# Fitting a nanobody to a helical face of a response regulator

The chemical problem at this site was one of mixed character. The target, a response regulator transcription factor from a Chloroflexota bacterium, presented helical leucines interspersed with acidic and basic side chains. A binder had to cover the hydrocarbon while accommodating the neighbouring charges.

Target sequence: MEPVTVLIVDDCPAARDGIRSILKTHADIRVVGEAEDALSGLEQALRLKPRIVLMDFQMPGTDVAEATRLVKESSPGTKVLGMLVHSAHIAPALAAGADGYLMKDAGRRELCRKILETAGGF

Starting nanobody: QVQLVESGGGLVQSGDSLRLSCTASGRISDMLLAGWYRQAPGKRRELVADIFQGGDKQYADSVKGRFTISRDNTKDTVYLQMNSLKPEDTAVYYCNAISALRIQRYWGKGTQVTVSS

Backbone model:
Amino acid sequence: MEPVTVLIVDDCPAARDGIRSILKTHADIRVVGEAEDALSGLEQALRLKPRIVLMDFQMPGTDVAEATRLVKESSPGTKVLGMLVHSAHIAPALAAGADGYLMKDAGRRELCRKILETAGGF
Amino acid sequence: QVQLVESGGGLVQSGDSLRLSCTASGRISDMLLAGWYRQAPGKRRELVADIFQGGDKQYADSVKGRFTISRDNTKDTVYLQMNSLKPEDTAVYYCNAISALRIQRYWGKGTQVTVSS
């Protein structure tokens, strides 16, 4: 079984490091890239065509919704999992085309479970 | 607002070559990527080739080794050199670019390429 490939998009280095540390403990998940903003996230998603993009919808000064739309349009095999702080962002994330979401305060097990669950929807 | 204008399409025979050009009204060096999609009758629009801002390129499997994408930033132009053309390459070819400044995709109006056997 090939591991689920994941691209991490988050402007906070500590958040990216934390997510990477959690995910590297799972044989079924492989981090293939990281990006610190929506633009570089979009570029890497189109280049790497990961199974999952973890997209931080809280990133400031960025057009995360447009990046999500372009990922879904240009890499239809890629699922986008929105990482959210406030439930008010759920509807905008889904409207942009995110295939699911996770609250950023969720635990380690929930992150990995959601990734695998979202990827299995292929 | 960015306009993309394609040229170089036409009718050719199997085995021939064509070179498509796409000139942007803005600076092509400001694009995250630029490249070509194509759409044959009754089919979905599909990626042919992209060139990224940093120069990396990607190609559809069906065109690898036959098509070459390139760019000239001084002319704000992206090229698609199409060699060893086959009838299955017949399609409308669309230039596209994604602006790095606005995270927005722009499309050209397309140019017809027809390859007869």

Residues are numbered sequentially along each chain, without an antibody numbering scheme, and all substitutions were in the nanobody. Every structure and every effect on binding came from computation rather than experiment.

## F52H+I103R

In the starting design, F52 in CDR2 packed against target E43, L46 and R47, while I103 in CDR3 lay against target A38, L39, D63, E66 and A67. The prediction for F52H+I103R was that binding deteriorated sharply. No reliable pose emerged. Both substitutions put polar groups at packing positions, and either could have been responsible.

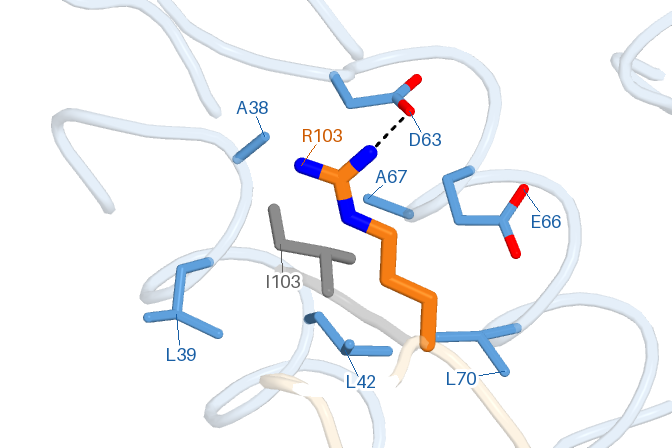
I103R near target L39, D63, E66 and A67, with the old side chain gray, the new one orange and target residues blue. Each close-up shows one of several predicted models, with close polar atoms joined by dashes; a bond that most other predictions lack is treated as absent in the text.

## L32D

L32 in CDR1 rested on target L39, L42 and E43. With L32D applied, predicted binding was greatly reduced. The complex could not be modelled with confidence. Aspartate probably removed needed hydrocarbon while bringing a negative charge close to target E43.

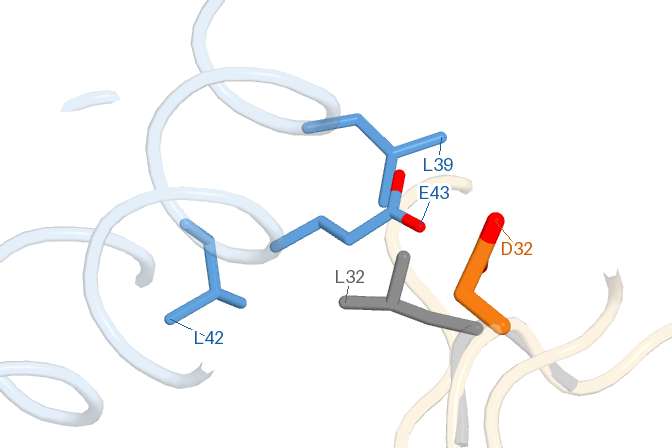
L32D, laid onto the earlier pose, beside target L39, L42 and E43.

## F52Y+R105F

This design changed F52, which lay on target E43, L46 and R47, and CDR3 residue R105, which formed a salt bridge with target E73 and a hydrogen bond to S74. The variant was expected to bind far more weakly than the starting design. Its placement was uncertain. Phenylalanine could make neither polar interaction, although the added hydroxyl at position 52 may also have mattered.

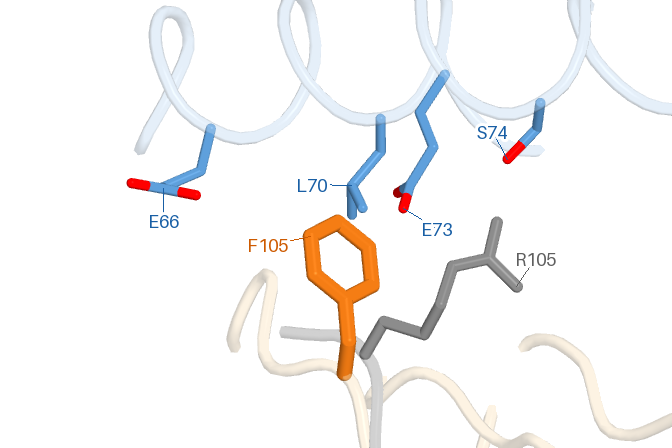
R105F, laid onto the earlier pose, near target L70, E73 and S74.

## F52L+D56T+I98P+I103L

Alongside the packing residues F52 and I103, this design replaced D56 in CDR2, salt-bridged to target R47, and I98 in CDR3, which packed on target L70. The computed result was a steep decline in binding. No dependable pose was found. Proline may have distorted CDR3, but the four effects could not be separated.

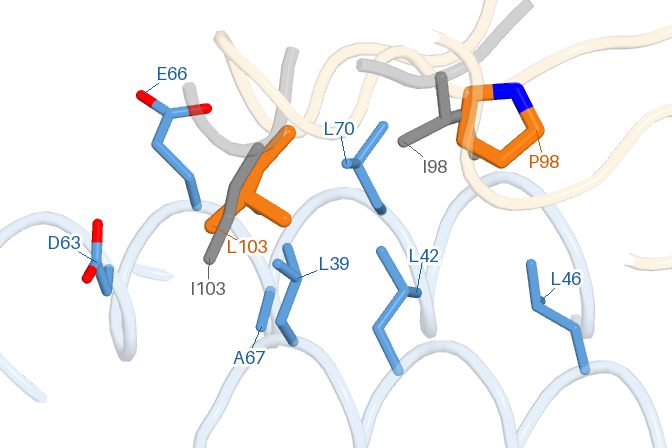
I103L and I98P near target L39, A67 and L70.

## D56Y

Here the salt bridge partner of target R47, D56, was replaced alone. With D56Y applied, binding was predicted to be enhanced, making this the best design so far. Y56 packed against R47, and binder Q58 gained a hydrogen bond to the backbone of target L46. An aromatic ring can lie along an arginine side chain, which plausibly offered more than an exposed ion pair.

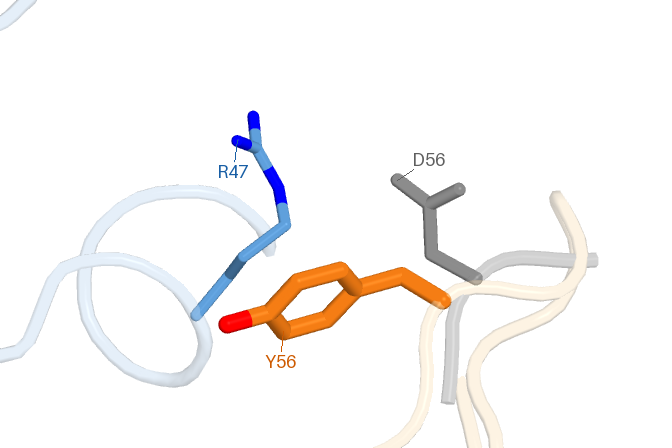
D56Y beside target R47.

## I28L+Q53R+Q58D+L101I

Of these residues, only Q58 in CDR2 had steady contacts, donating or accepting hydrogen bonds at target K49 and the L46 backbone. The variant was expected to bind more strongly than the best design so far, and all four substitutions were carried forward. D58 formed a salt bridge with K49, R53 grazed target L39, and L28 and I101 made no lasting contact. The new charge pair was the likeliest explanation, though it was not tested alone.

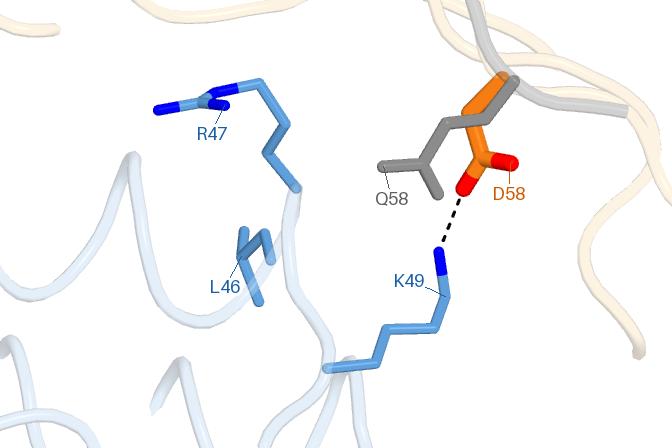
Q58D near target L46, R47 and K49.

## F52Y+Y56V

F52 lay against target E43, L46 and R47, and Y56 shared the contact with R47. In the prediction, binding deteriorated severely. The nanobody had no well-defined pose. Valine may have been too short to cover the arginine, or the hydroxyl of Y52 may have been poorly accommodated.

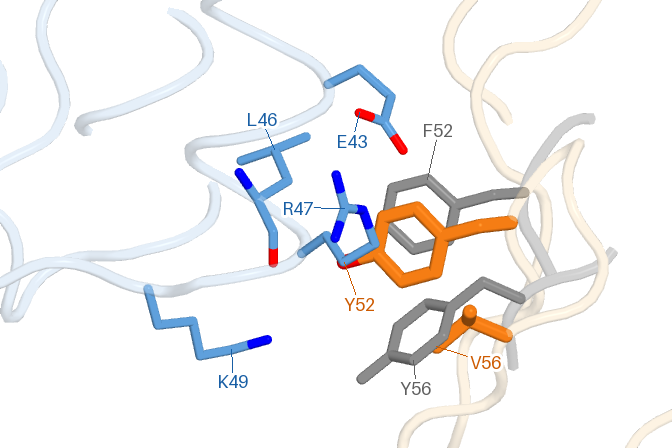
F52Y and Y56V near target E43, L46 and R47.

## I98M+R105L

I98 packed on target L70, while R105 engaged target E73 and S74. With both replaced, modelled binding was much reduced. No trustworthy complex resulted. Leucine could not keep the polar interactions, and flexible methionine may have fitted L70 less well than isoleucine.

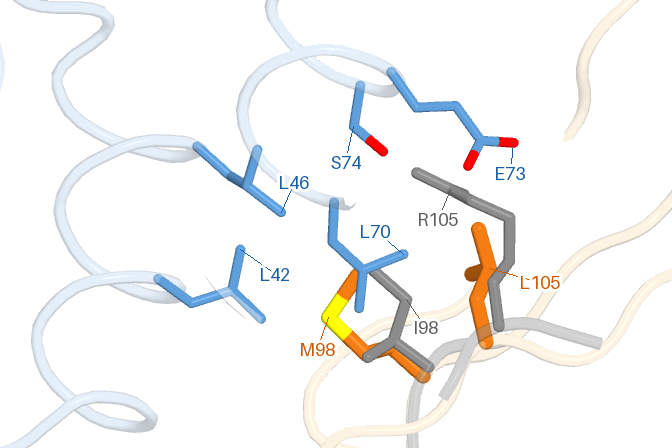
I98M and R105L near target L70, E73 and S74.

## L32R+R53S+I98V+I103P

Before substitution, L32 touched target L39, L42 and E43, R53 brushed L39, I98 met L70, and I103 covered L39, E66 and A67. This variant was expected to bind far more weakly than the best design so far. Its position on the target was unresolved. A charge among the leucines and a proline in CDR3 were both plausible causes.

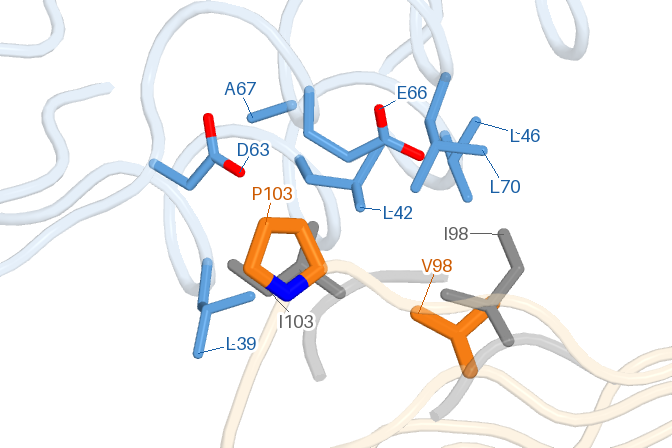
I103P and I98V near target L39, A67 and L70.

## L32I+Y56L

L32 sat on target L39, L42 and E43, and Y56 on target R47. The computed outcome was that binding fell steeply. Both new residues kept those partners. Elsewhere, binder R53 gained a salt bridge with target E43 and I103 reached target A38, but F52 lost target E43 and A100 lost target L39. Altered branching at 32 or loss of the ring at 56 may have shifted the fit, although the contacts did not explain so large a drop.

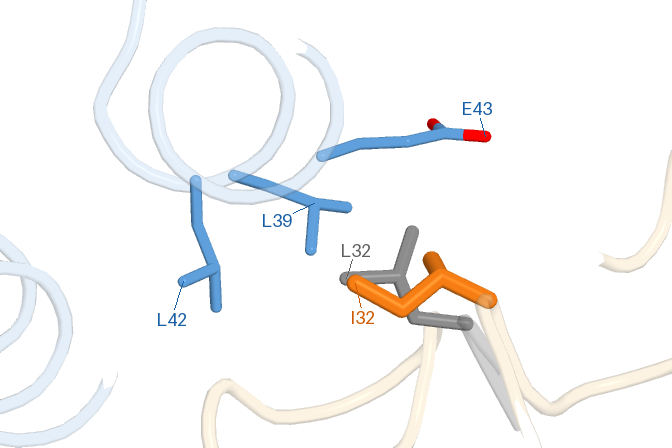
L32I against target L39, L42 and E43.

## I103M+R105K

I103 packed on target L39, E66 and A67, and R105 bonded to target E73 and S74. With I103M+R105K applied, predicted binding was reduced. M103 exchanged L39 for target L42, and binder L33 gained packing on target L46. K105 kept the hydrogen bond but lost the salt bridge, suggesting that positive charge alone did not reproduce arginine's reach and geometry. The methionine may also have contributed.

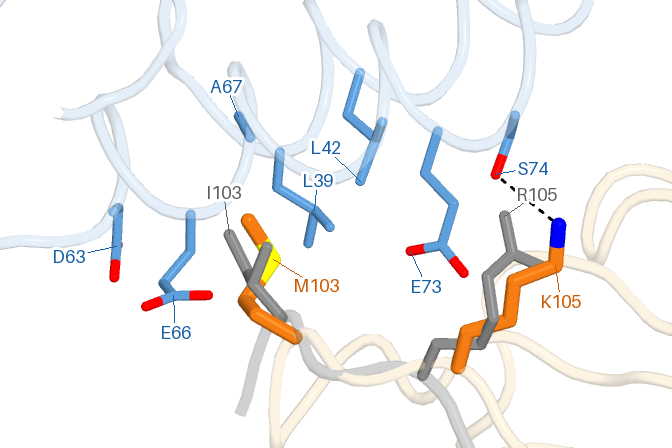
I103M and R105K near target L39, L42, E66, E73 and S74.

## Y56D

This substitution returned Y56, which lay against target R47, to the original aspartate. The variant was expected to bind much more weakly than the best design so far. D56 both packed on R47 and restored the salt bridge. Together with D56Y, this suggested that the broad ring suited R47 better than a complementary charge did.

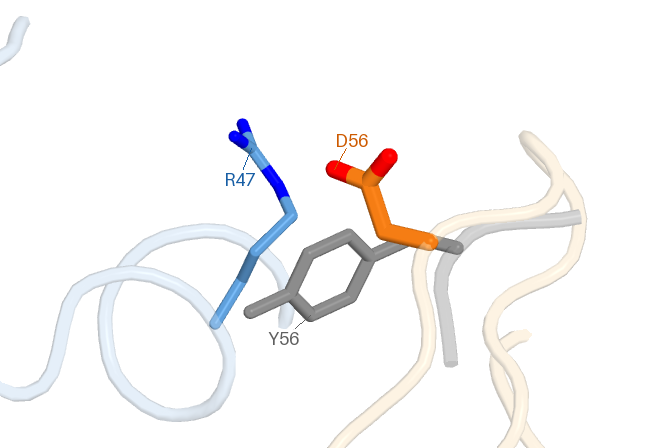
Y56D beside target R47.

## K57I+Q104V

K57 in CDR2 had no steady target contact, and Q104 in CDR3 only skimmed target L70. The prediction was that binding improved, and the pair joined the best design so far. I57 still made no steady contact, V104 remained marginal, and binder F52 lost its packing on target R47. The contacts did not explain the gain, though β-branched residues may have steadied the backbone.

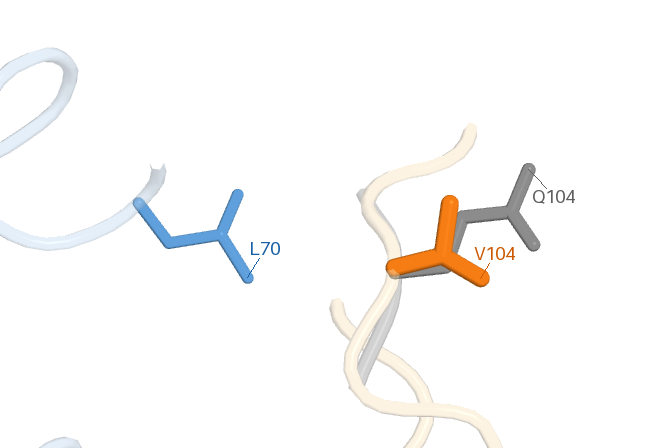
Q104V near target L70.

## L32A

L32 still packed on target L39, L42 and E43. With L32A applied, modelled binding was greatly reduced. A32 made only glancing contact with L39 and E43, and binder A100 lost L39, although F52 regained target R47 and I103 reached target A38. A methyl group was apparently too small, so position 32 seemed to need bulk as well as nonpolar character.

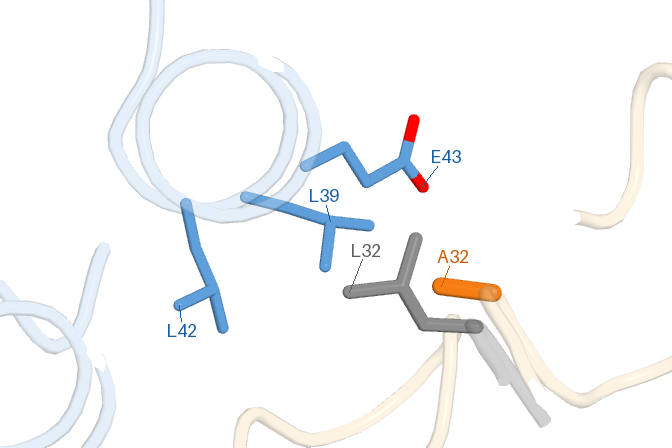
L32A beside target L39, L42 and E43.

## L33Y

L33 in CDR1 made only light contact with target L46. The L33Y variant was expected to bind far more weakly than the best design so far. Y33 did pack on L46, so the contacts gave no clear reason. The larger ring may have crowded its neighbours.

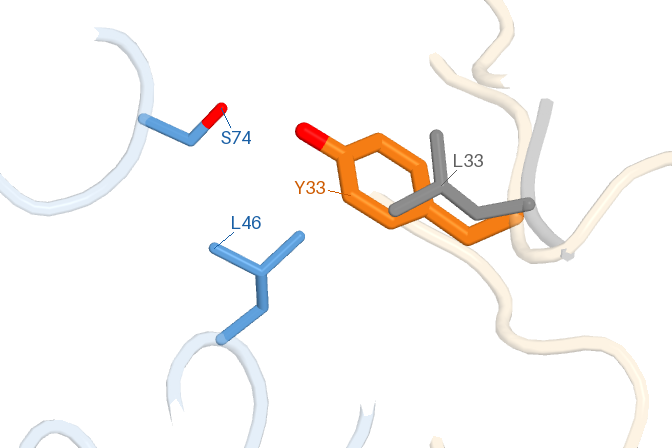
L33Y near target L46 and S74.

## I98F

I98 packed on target L70 and was here changed alone. Computed binding deteriorated sharply. No credible pose was obtained. Phenylalanine preserved hydrophobicity, so its size or shape was probably the difficulty.

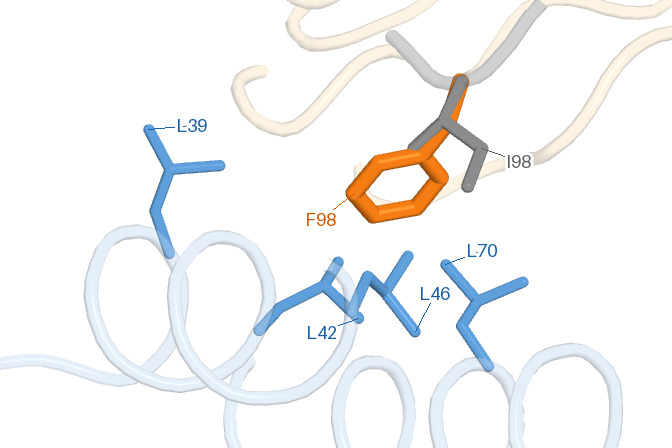
I98F, laid onto the earlier pose, near target L42, L46 and L70.

## The resulting nanobody

The best design overall carried I28L+Q53R+D56Y+K57I+Q58D+Q104V. It was predicted to bind far better than the starting design, with a confidently modelled interface.

Final sequence: QVQLVESGGGLVQSGDSLRLSCTASGRLSDMLLAGWYRQAPGKRRELVADIFRGGYIDYADSVKGRFTISRDNTKDTVYLQMNSLKPEDTAVYYCNAISAIRIVRYWGKGTQVTVSS

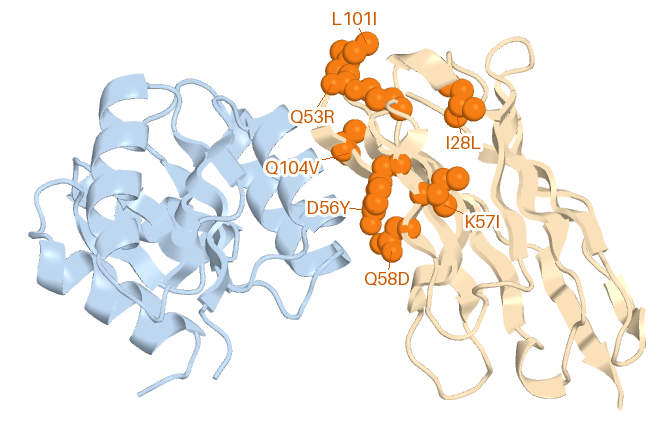
The whole complex, with the target pale blue, the binder pale orange and side chains differing from the start shown as orange spheres.

## What the target asked of a binder

The predictions favored a closely fitted nonpolar centre. Binder L32 covered target L39 and L42, A100 met L39, F52 lay on E43 and L46, I98 met L70, and I103 spanned L39, D63, E66 and A67. Single substitutions supported leucine at 32 and isoleucine at 98. The case for F52 and I103 was less direct, since they were changed only in combinations, and A100 was never varied.

Around this centre, the predictions favored tyrosine at binder position 56 against target R47, aspartate at 58 facing target K49, and arginine at 105 for target E73 and S74, although the last two were never tested in isolation. They argued against small or acidic residues at 32, aromatic bulk at 33 or 98, and trading the ring at 56 for a salt bridge.